The binder covers a mostly helical patch on a DUF5085 family protein from Streptococcus, where aromatic and aliphatic side chains lie beside a strand and are bordered by acidic residues. The design is a helical minibinder of 63 residues. All structures here, and all gains, losses and ties in binding, are computed rather than measured.

Target sequence: MIEKAIIKQTHLVKKTVRIEADQLPALFEYTEYLPFEFGIYKDGPTFFEITPSQYQEEKQTYDVYIPINTEVASTDDFTYVPSLEIKGVRKRVPFEEELDEHLNSMKDYMREEGLAIPDKLFLIITPVYGQLFADIIIPEEN

Starting binder sequence: SLTELRVKAFLKKYPAYKELYEKNKEKILELAEKVMKKHPNMEEFFEELKKVLAEEFGFEPDN

Structure prediction before any mutation:
């Protein structure tokens, strides 16, 4: 189901990573491990920010935001972000499915609603009963 | 690269491998990349990387 949504998160750490397209599961596992390495506590699911128009043969760039429970100092390894607010449209899909069809339907919805479509999306990856799901969020441009 | 990030995490947890890594960076990164592709889970990656390094270099730290 495609719906309008507002997602707000305070206290995040951000890291930019460039990886091969098939390494996203390994990146997700790394982001789950990172808080333990630095002795900080994850306070929500990881957000992956992507620029869809970046055609990539082998590698894609991800801005990774990890929600944490408190303010921390930025380091060489990550940047502290005080808050993140995303207003846009959301669709939850099984993580194993192709995104192109879902993205096209979300864009059609946004056009029908008169919403501008930016060259940006977020993925939120969450486990549900032992299966991974992705929330695809296309932010509105205002 | 993600391989380099994972090896950095590995060396932080197992500092005894730092000297081996400094002497064999390219080969260890090559091995780590293969291990990471088969073992997305971080703890499985760590355990398998230790085994591969023992096999390749004969390196067996006390811990």
């Amino acid at each position: 189901m495609i719906e309008k949504a507002i997602i707000k998160q305070t206290h995040l750490v951000k890291k930019t990573v460039r990886i091969e397209a098939d390494q996203l599961p390994a990146l997700f596992e790394y982001t789950e491990y990172l808080p333990f390495e630095f002795g900080i506590y994850k306070d929500g699911p990881t957000f992956f920010e992507i620029t869809p128009s970046q055609y990539q043969e082998e590698k894609q760039t991800y801005d990774v935001y990890i929600p944490i429970n408190t303010e921390v100092a930025s380091t060489d390894d990550f940047t502290y972000v005080p808050s993140l607010e995303i207003k846009g449209v959301r669709k939850r899909v099984p993580f194993e499915e192709e995104l192109d069809e879902h993205l096209n339907s979300m864009k059609d919805y946004m056009r029908e609603e008169g919403l501008a479509i930016p060259d940006k999306l977020f993925l939120i990856i969450t486990p549900v009963y032992g299966q991974l799901f992705a929330d695809i969020i296309i932010p509105e441009e205002n | 690269s993600l391989t380099e990030l994972r090896v950095k995490a590995f060396l932080k947890k197992y500092p005894a491998y730092k000297e081996l890594y400094e002497k064999n960076k390219e080969k260890i990164l090559e091995l780590a990349e293969k291990v990471m592709k088969k073992h997305p889970n971080m703890e499985e990656f760590f355990e398998e990387l230790k085994k591969v390094l023992a096999e390749e270099f004969g390196f067996e730290p006390d811990n």

Binder P40, in a loop, rests on target P25 and A26, while M42, in helix 4, lies against target Y30 and Y33. Does the P40→V + M42→V variant gain or lose affinity? It is predicted to lose a great deal, and has no reliable placement on the target. Valine lacks both proline's backbone constraint and methionine's reach, so either change could be responsible.

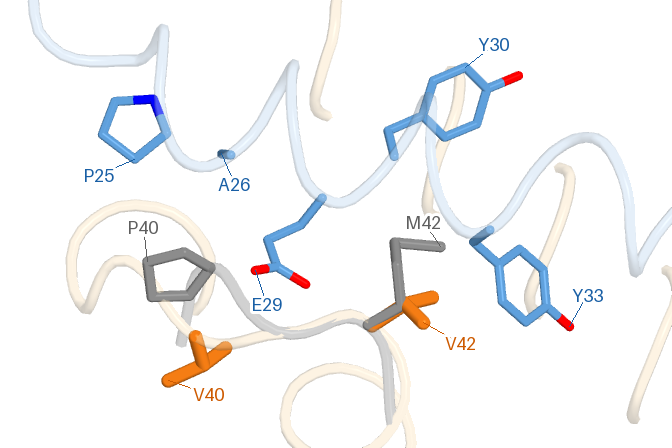
P40→V + M42→V is laid onto the earlier design's pose, with old side chains gray, new ones orange, and target P25, A26, E29, Y30 and Y33 blue. In every panel, a dashed line is a polar contact in that particular model; the text follows the consensus of the predictions, so the two can differ.

Binder A9, in helix 1, only grazes target Y33 and E37. Should A9→F bind worse than the starting design? Yes, far worse in the prediction, with no dependable pose. With the starting binder's residues around it, the ring may be unable to settle into the interface.

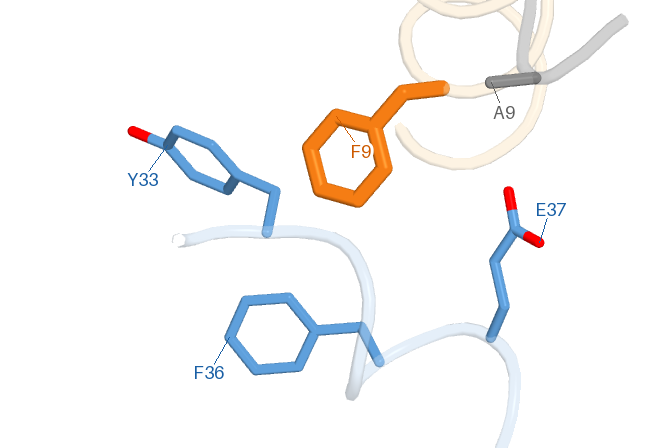
A9→F is shown beside target Y33, F36 and E37.

Target Y33 is brushed by binder K13 from helix 1 and supports binder F46 from helix 4. Is K13→W + F46→V a help, a hindrance, or neither? It is a large predicted hindrance. The new contacts are uncertain, but shrinking F46 could remove useful packing, and tryptophan could crowd the same tyrosine.

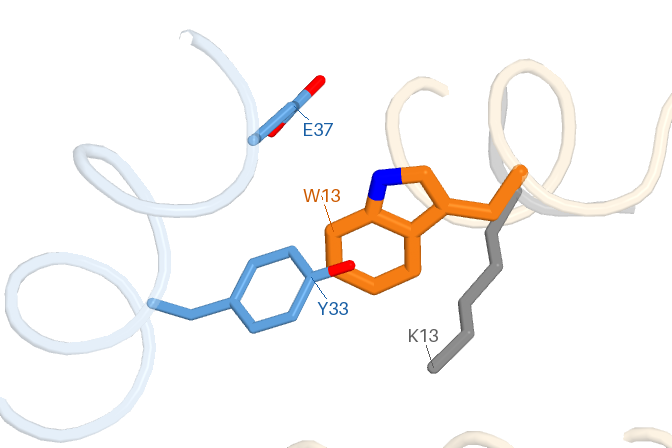
K13→W is laid onto the earlier design's pose near target Y33 and E37.

Does F46→Y, which alters only that binder ring against target Y33, bind more tightly than the start? No, it is expected to bind less tightly. No clear pose emerges, though the added hydroxyl may be costly to bury without a partner.

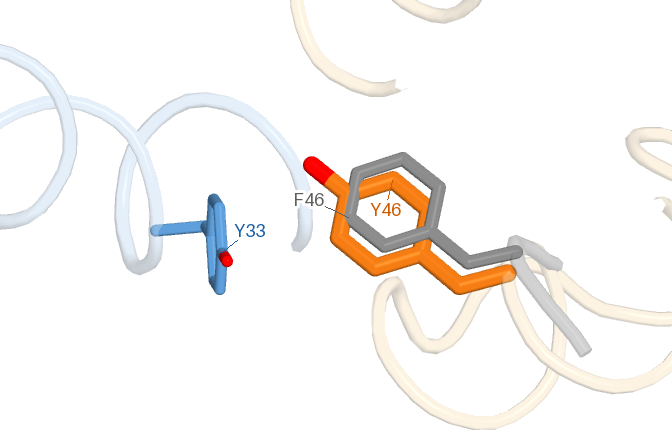
F46→Y is shown with target Y33.

Binder L2, early in helix 1, nestles among target I19, A26, L27 and Y30. Does L2→W bring about stronger binding? No, modelled binding weakens sharply, and the binder's position becomes uncertain. The rigid indole is probably too bulky for this hydrophobic hollow.

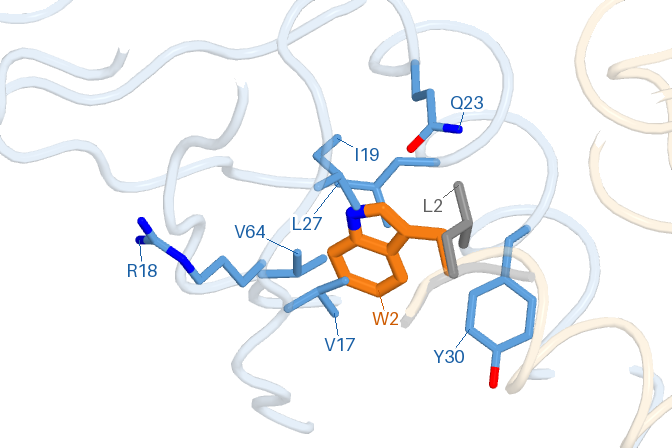
L2→W is laid onto the earlier design's pose among target residues including V17, I19, L27 and Y30.

Binder R6, in helix 1, touches target A26 and hydrogen-bonds to its backbone, while M42 meets target Y30 and Y33. Could R6→M + M42→L weaken the interaction? Yes, it is predicted to weaken it greatly, leaving no trustworthy pose. Methionine cannot replace arginine's hydrogen bond, and branched leucine may fit the tyrosines poorly, but the effects cannot be separated.

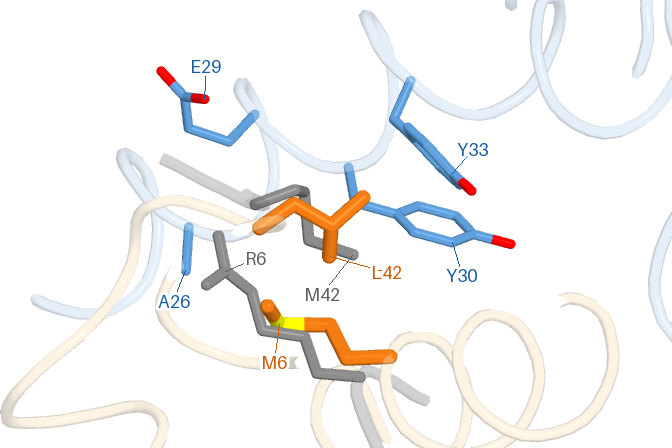
R6→M + M42→L is shown with target A26, E29, Y30 and Y33.

Does R6→P, replacing the same arginine on target A26, gain or lose affinity? It loses much of its computed affinity. Its contacts are unresolved, but proline lacks the backbone hydrogen that a helix needs and probably distorts helix 1.

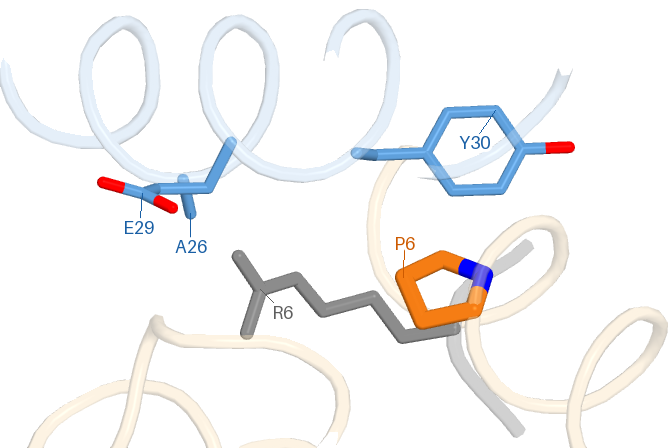
R6→P is shown near target A26, E29 and Y30.

Binder A9 scarcely reaches target Y33 and E37, and binder K27, in helix 3, makes no lasting target contact. Should A9→L + K27→A bind worse than the start? Yes, it is predicted to bind worse, without a settled pose. Leucine may fit awkwardly at the interface, though an indirect effect of losing K27 is also possible.

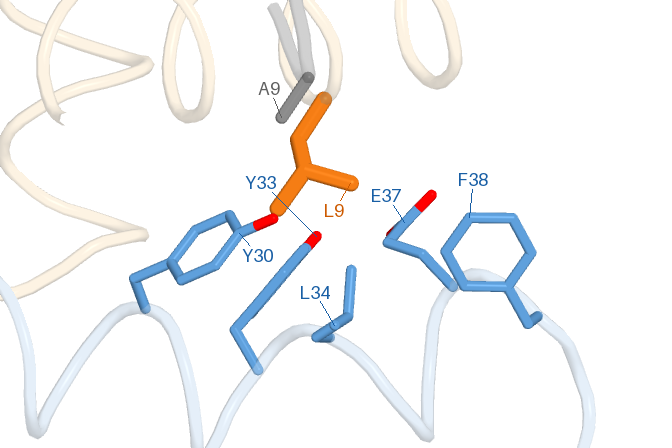
A9→L is shown among target Y30, Y33, L34, E37 and F38.

Binder R6 bonds to the backbone of target A26, and binder loop residue N41 lightly touches target E29. What is the verdict on R6→D + N41→D: help, hindrance, or neither? A severe hindrance is predicted. There is no reliable pose to inspect, but adding negative charges near target E29 plausibly causes repulsion.

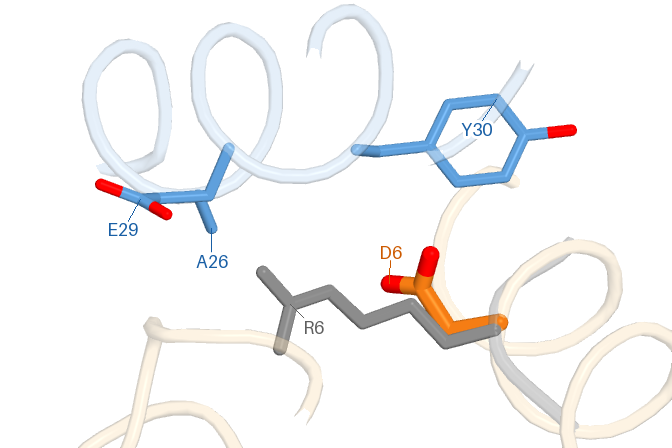
R6→D is laid onto the earlier design's pose beside target A26, E29 and Y30.

Does F46→W, enlarging the binder ring that leans on target Y33, bind more tightly than the start? No, it is modelled as binding far less tightly, with its placement in doubt. As tyrosine also fares poorly here, the position seems to suit phenylalanine's size and nonpolar ring.

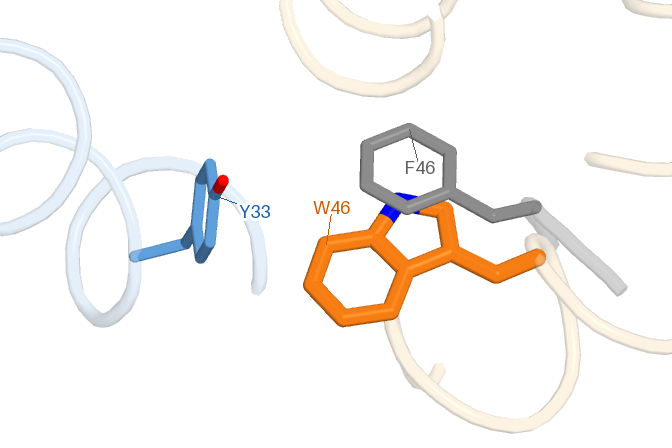
F46→W is shown against target Y33.

In the starting design, still the best design so far, R6 holds target A26 and A9 skims target Y33 and E37. Does R6→W + A9→F bring about stronger binding? Yes, stronger binding is predicted, and both changes are carried forward.

W6 gives up the backbone hydrogen bond and lies on target A26 and E29, while F9 fits among target Y30, Y33, L34 and E37. Binder K37 gains packing and a salt bridge with target D22, and M42 loses contact with target Y30 but gains a backbone hydrogen bond to target E29. Since A9→F alone is predicted to be very unfavorable, W6 may shift the binder enough to seat the ring. A change's value can depend on its neighbors.

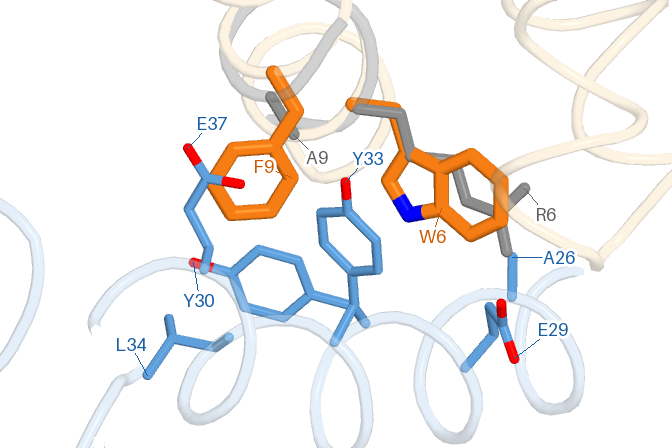
R6→W + A9→F is shown with target A26, E29, Y30, Y33, L34 and E37.

Binder M36, in helix 3, now contacts target Q23 and A26, and P40 covers target P25 and A26. Could M36→N + P40→W weaken the interaction? Yes, it is expected to fall far below the best design so far, and no firm pose appears. Short, polar asparagine may sacrifice methionine's packing, or tryptophan may disturb the loop.

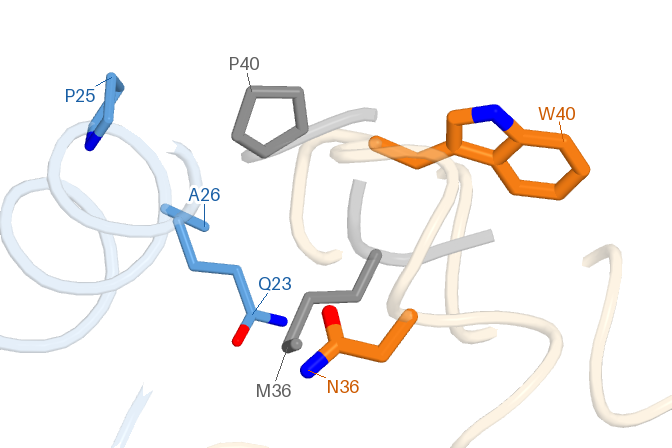
M36→N + P40→W is shown near target Q23, P25 and A26.

Binder F9 sits among target Y30, Y33, L34 and E37, while N41 just reaches target E29. Does F9→Y + N41→H gain or lose affinity? The predicted loss is large, and the new contacts cannot be established. A hydroxyl may be unwelcome in F9's largely nonpolar site, although histidine could contribute too.

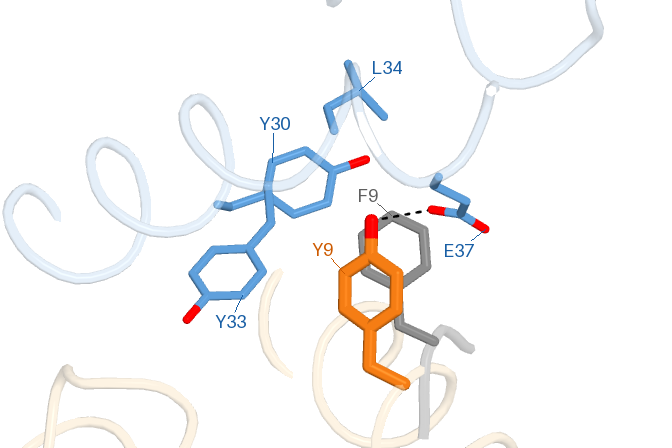
F9→Y is shown among target Y30, Y33, L34 and E37.

Binder E44, in helix 4, has no persistent contact with the target. Should E44→K bind worse than the best design so far? No, it is predicted to bind better, and the change is kept. K44 makes no lasting contact either, although binder F9 now also reaches target F38. Direct contacts at position 44 cannot explain the gain, but reversing the charge may improve long-range attraction to this acidic surface.

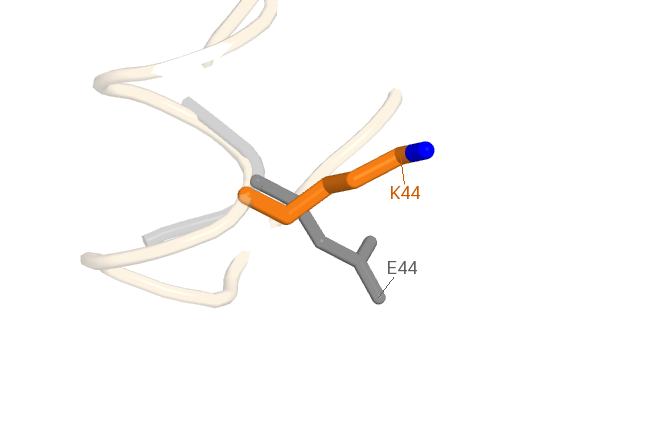
E44→K is shown with no target residue close enough to draw.

Binder W6 now spreads over target A26, E29 and Y30, while binder K37, in helix 3, forms salt bridges with target E20 and D22 and rests against D22 and Q23. Is W6→I + K37→Y a help, a hindrance, or neither? It is a major hindrance in the prediction, with no convincing pose. Isoleucine offers less surface than the indole and uncharged tyrosine cannot form salt bridges, so either loss could account for the result.

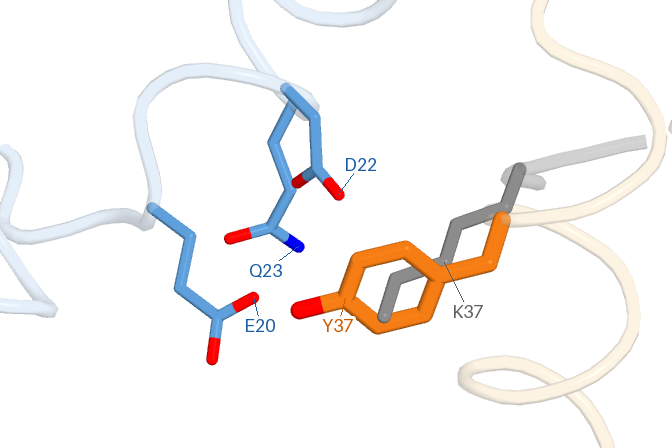
K37→Y is shown near target E20, D22 and Q23.

In helix 1, binder K12 lies against target E37 and forms a salt bridge with it, while K13 now has no steady partner on the target. Does K12→R + K13→R bind more tightly than the best design so far? Yes, tighter binding is predicted, and both arginines stay.

R12 keeps the contacts with target E37 and adds packing against target F38, while R13 hydrogen-bonds to target Y33. Binder E43 also bonds to that tyrosine, L5 reaches target V17, and M42 regains target Y30. Arginine's broad guanidinium group probably helps by offering more surface and hydrogen bonds for the same charge, though neither change is tested alone.

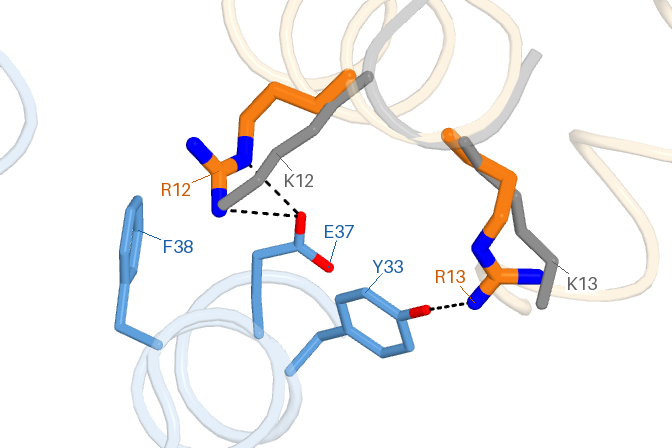
K12→R + K13→R is shown with target Y33, E37 and F38.

Binder L29 and K34, both in helix 3, have no regular contact with the target. Does L29→E + K34→E bring about stronger binding? No, computed binding roughly matches the best design so far, and the changes are not kept. Neither glutamate engages the target, and binder K37 loses its packing against target D22. These positions probably lie too far from the interface for their charge to matter much, so net charge alone seems a poor guide.

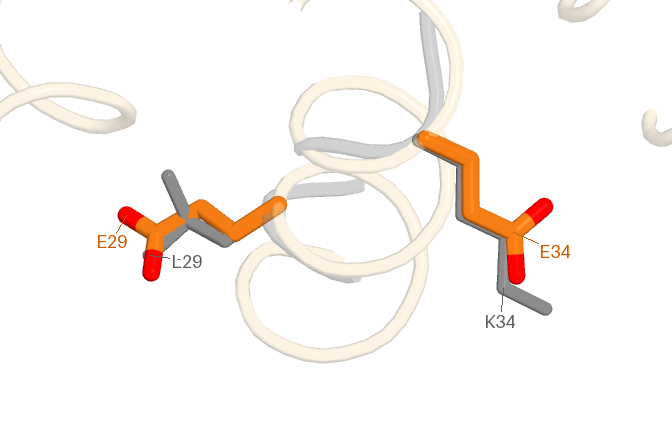
L29→E + K34→E is shown with no target residue near enough to draw.

Binder L2 sits among target V17, I19, A26, L27 and Y30, and binder P40 rests on target P25 and A26. Could L2→M + P40→Y weaken the interaction? That is unlikely, as predicted binding stays similar, and the best design so far remains unchanged.

M2 occupies much the same hollow, trading target V17 for packing and a backbone hydrogen bond with target Q23, while Y40 covers the same residues as proline. Binder W6 gains a hydrogen bond to the backbone of target A26, and binder E33 no longer lies close to the like-charged target E20. However, binder L5 loses target V17 and binder M36 loses target Q23, so the gains and losses may cancel.

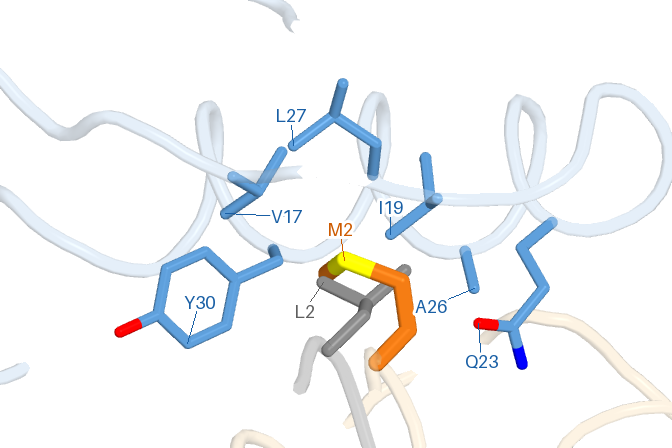
L2→M is shown among target V17, I19, Q23, A26, L27 and Y30.

Binder F9 touches target Y30, Y33, L34, E37 and F38, while binder N41 only brushes target E29. Does F9→A + N41→Q gain or lose affinity? It is predicted to lose heavily and is set aside. A9 reaches only target Y33, and Q41 still just grazes target E29. Binder E43 loses its hydrogen bond to target Y33, although W6 gains one to the backbone of target A26. Removing the ring's packing is the likeliest cause, but the two changes are not separated.

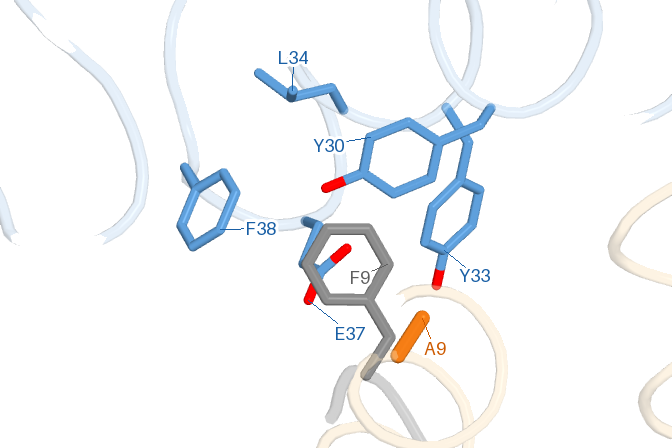
F9→A is shown among target Y30, Y33, L34, E37 and F38.

The best design overall carries R6→W + A9→F + K12→R + K13→R + E44→K. It is predicted to bind far better than the start, and its interface is modelled with confidence.

Final binder sequence: SLTELWVKFFLRRYPAYKELYEKNKEKILELAEKVMKKHPNMEKFFEELKKVLAEEFGFEPDN

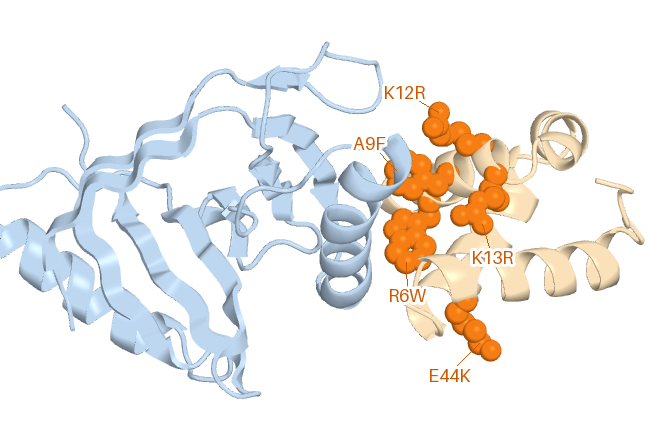
The whole final complex is shown with the target pale blue, the binder pale orange, and side chains that differ from the start as orange spheres.

The predictions favor a binder whose helix 1 lays nonpolar side chains along the target surface from V17 and I19 to F38. That means leucine, or possibly methionine, at binder position 2, leucine at 5, and tryptophan at 6 together with phenylalanine at 9. Binder M36 and P40 cover the area around target A26, while M42 and F46 meet target Y33, with phenylalanine the best residue tried at 46.

Around this core, the predictions favor positive side chains facing the acidic rim: binder K8 at target D77, R12 at target E37, and K37 at target E20 and D22. Binder R13 and E43 supply hydrogen bonds to target Y33, and lysine is preferred to glutamate at 44. They disfavor tryptophan at 2 or 46, tyrosine at 46, proline at 6, and phenylalanine at 9 while arginine remains at 6. Less certainly, because the changes come in pairs, they also argue against acids near target E29, replacing F9 once it is seated, and giving up the charge at binder position 37.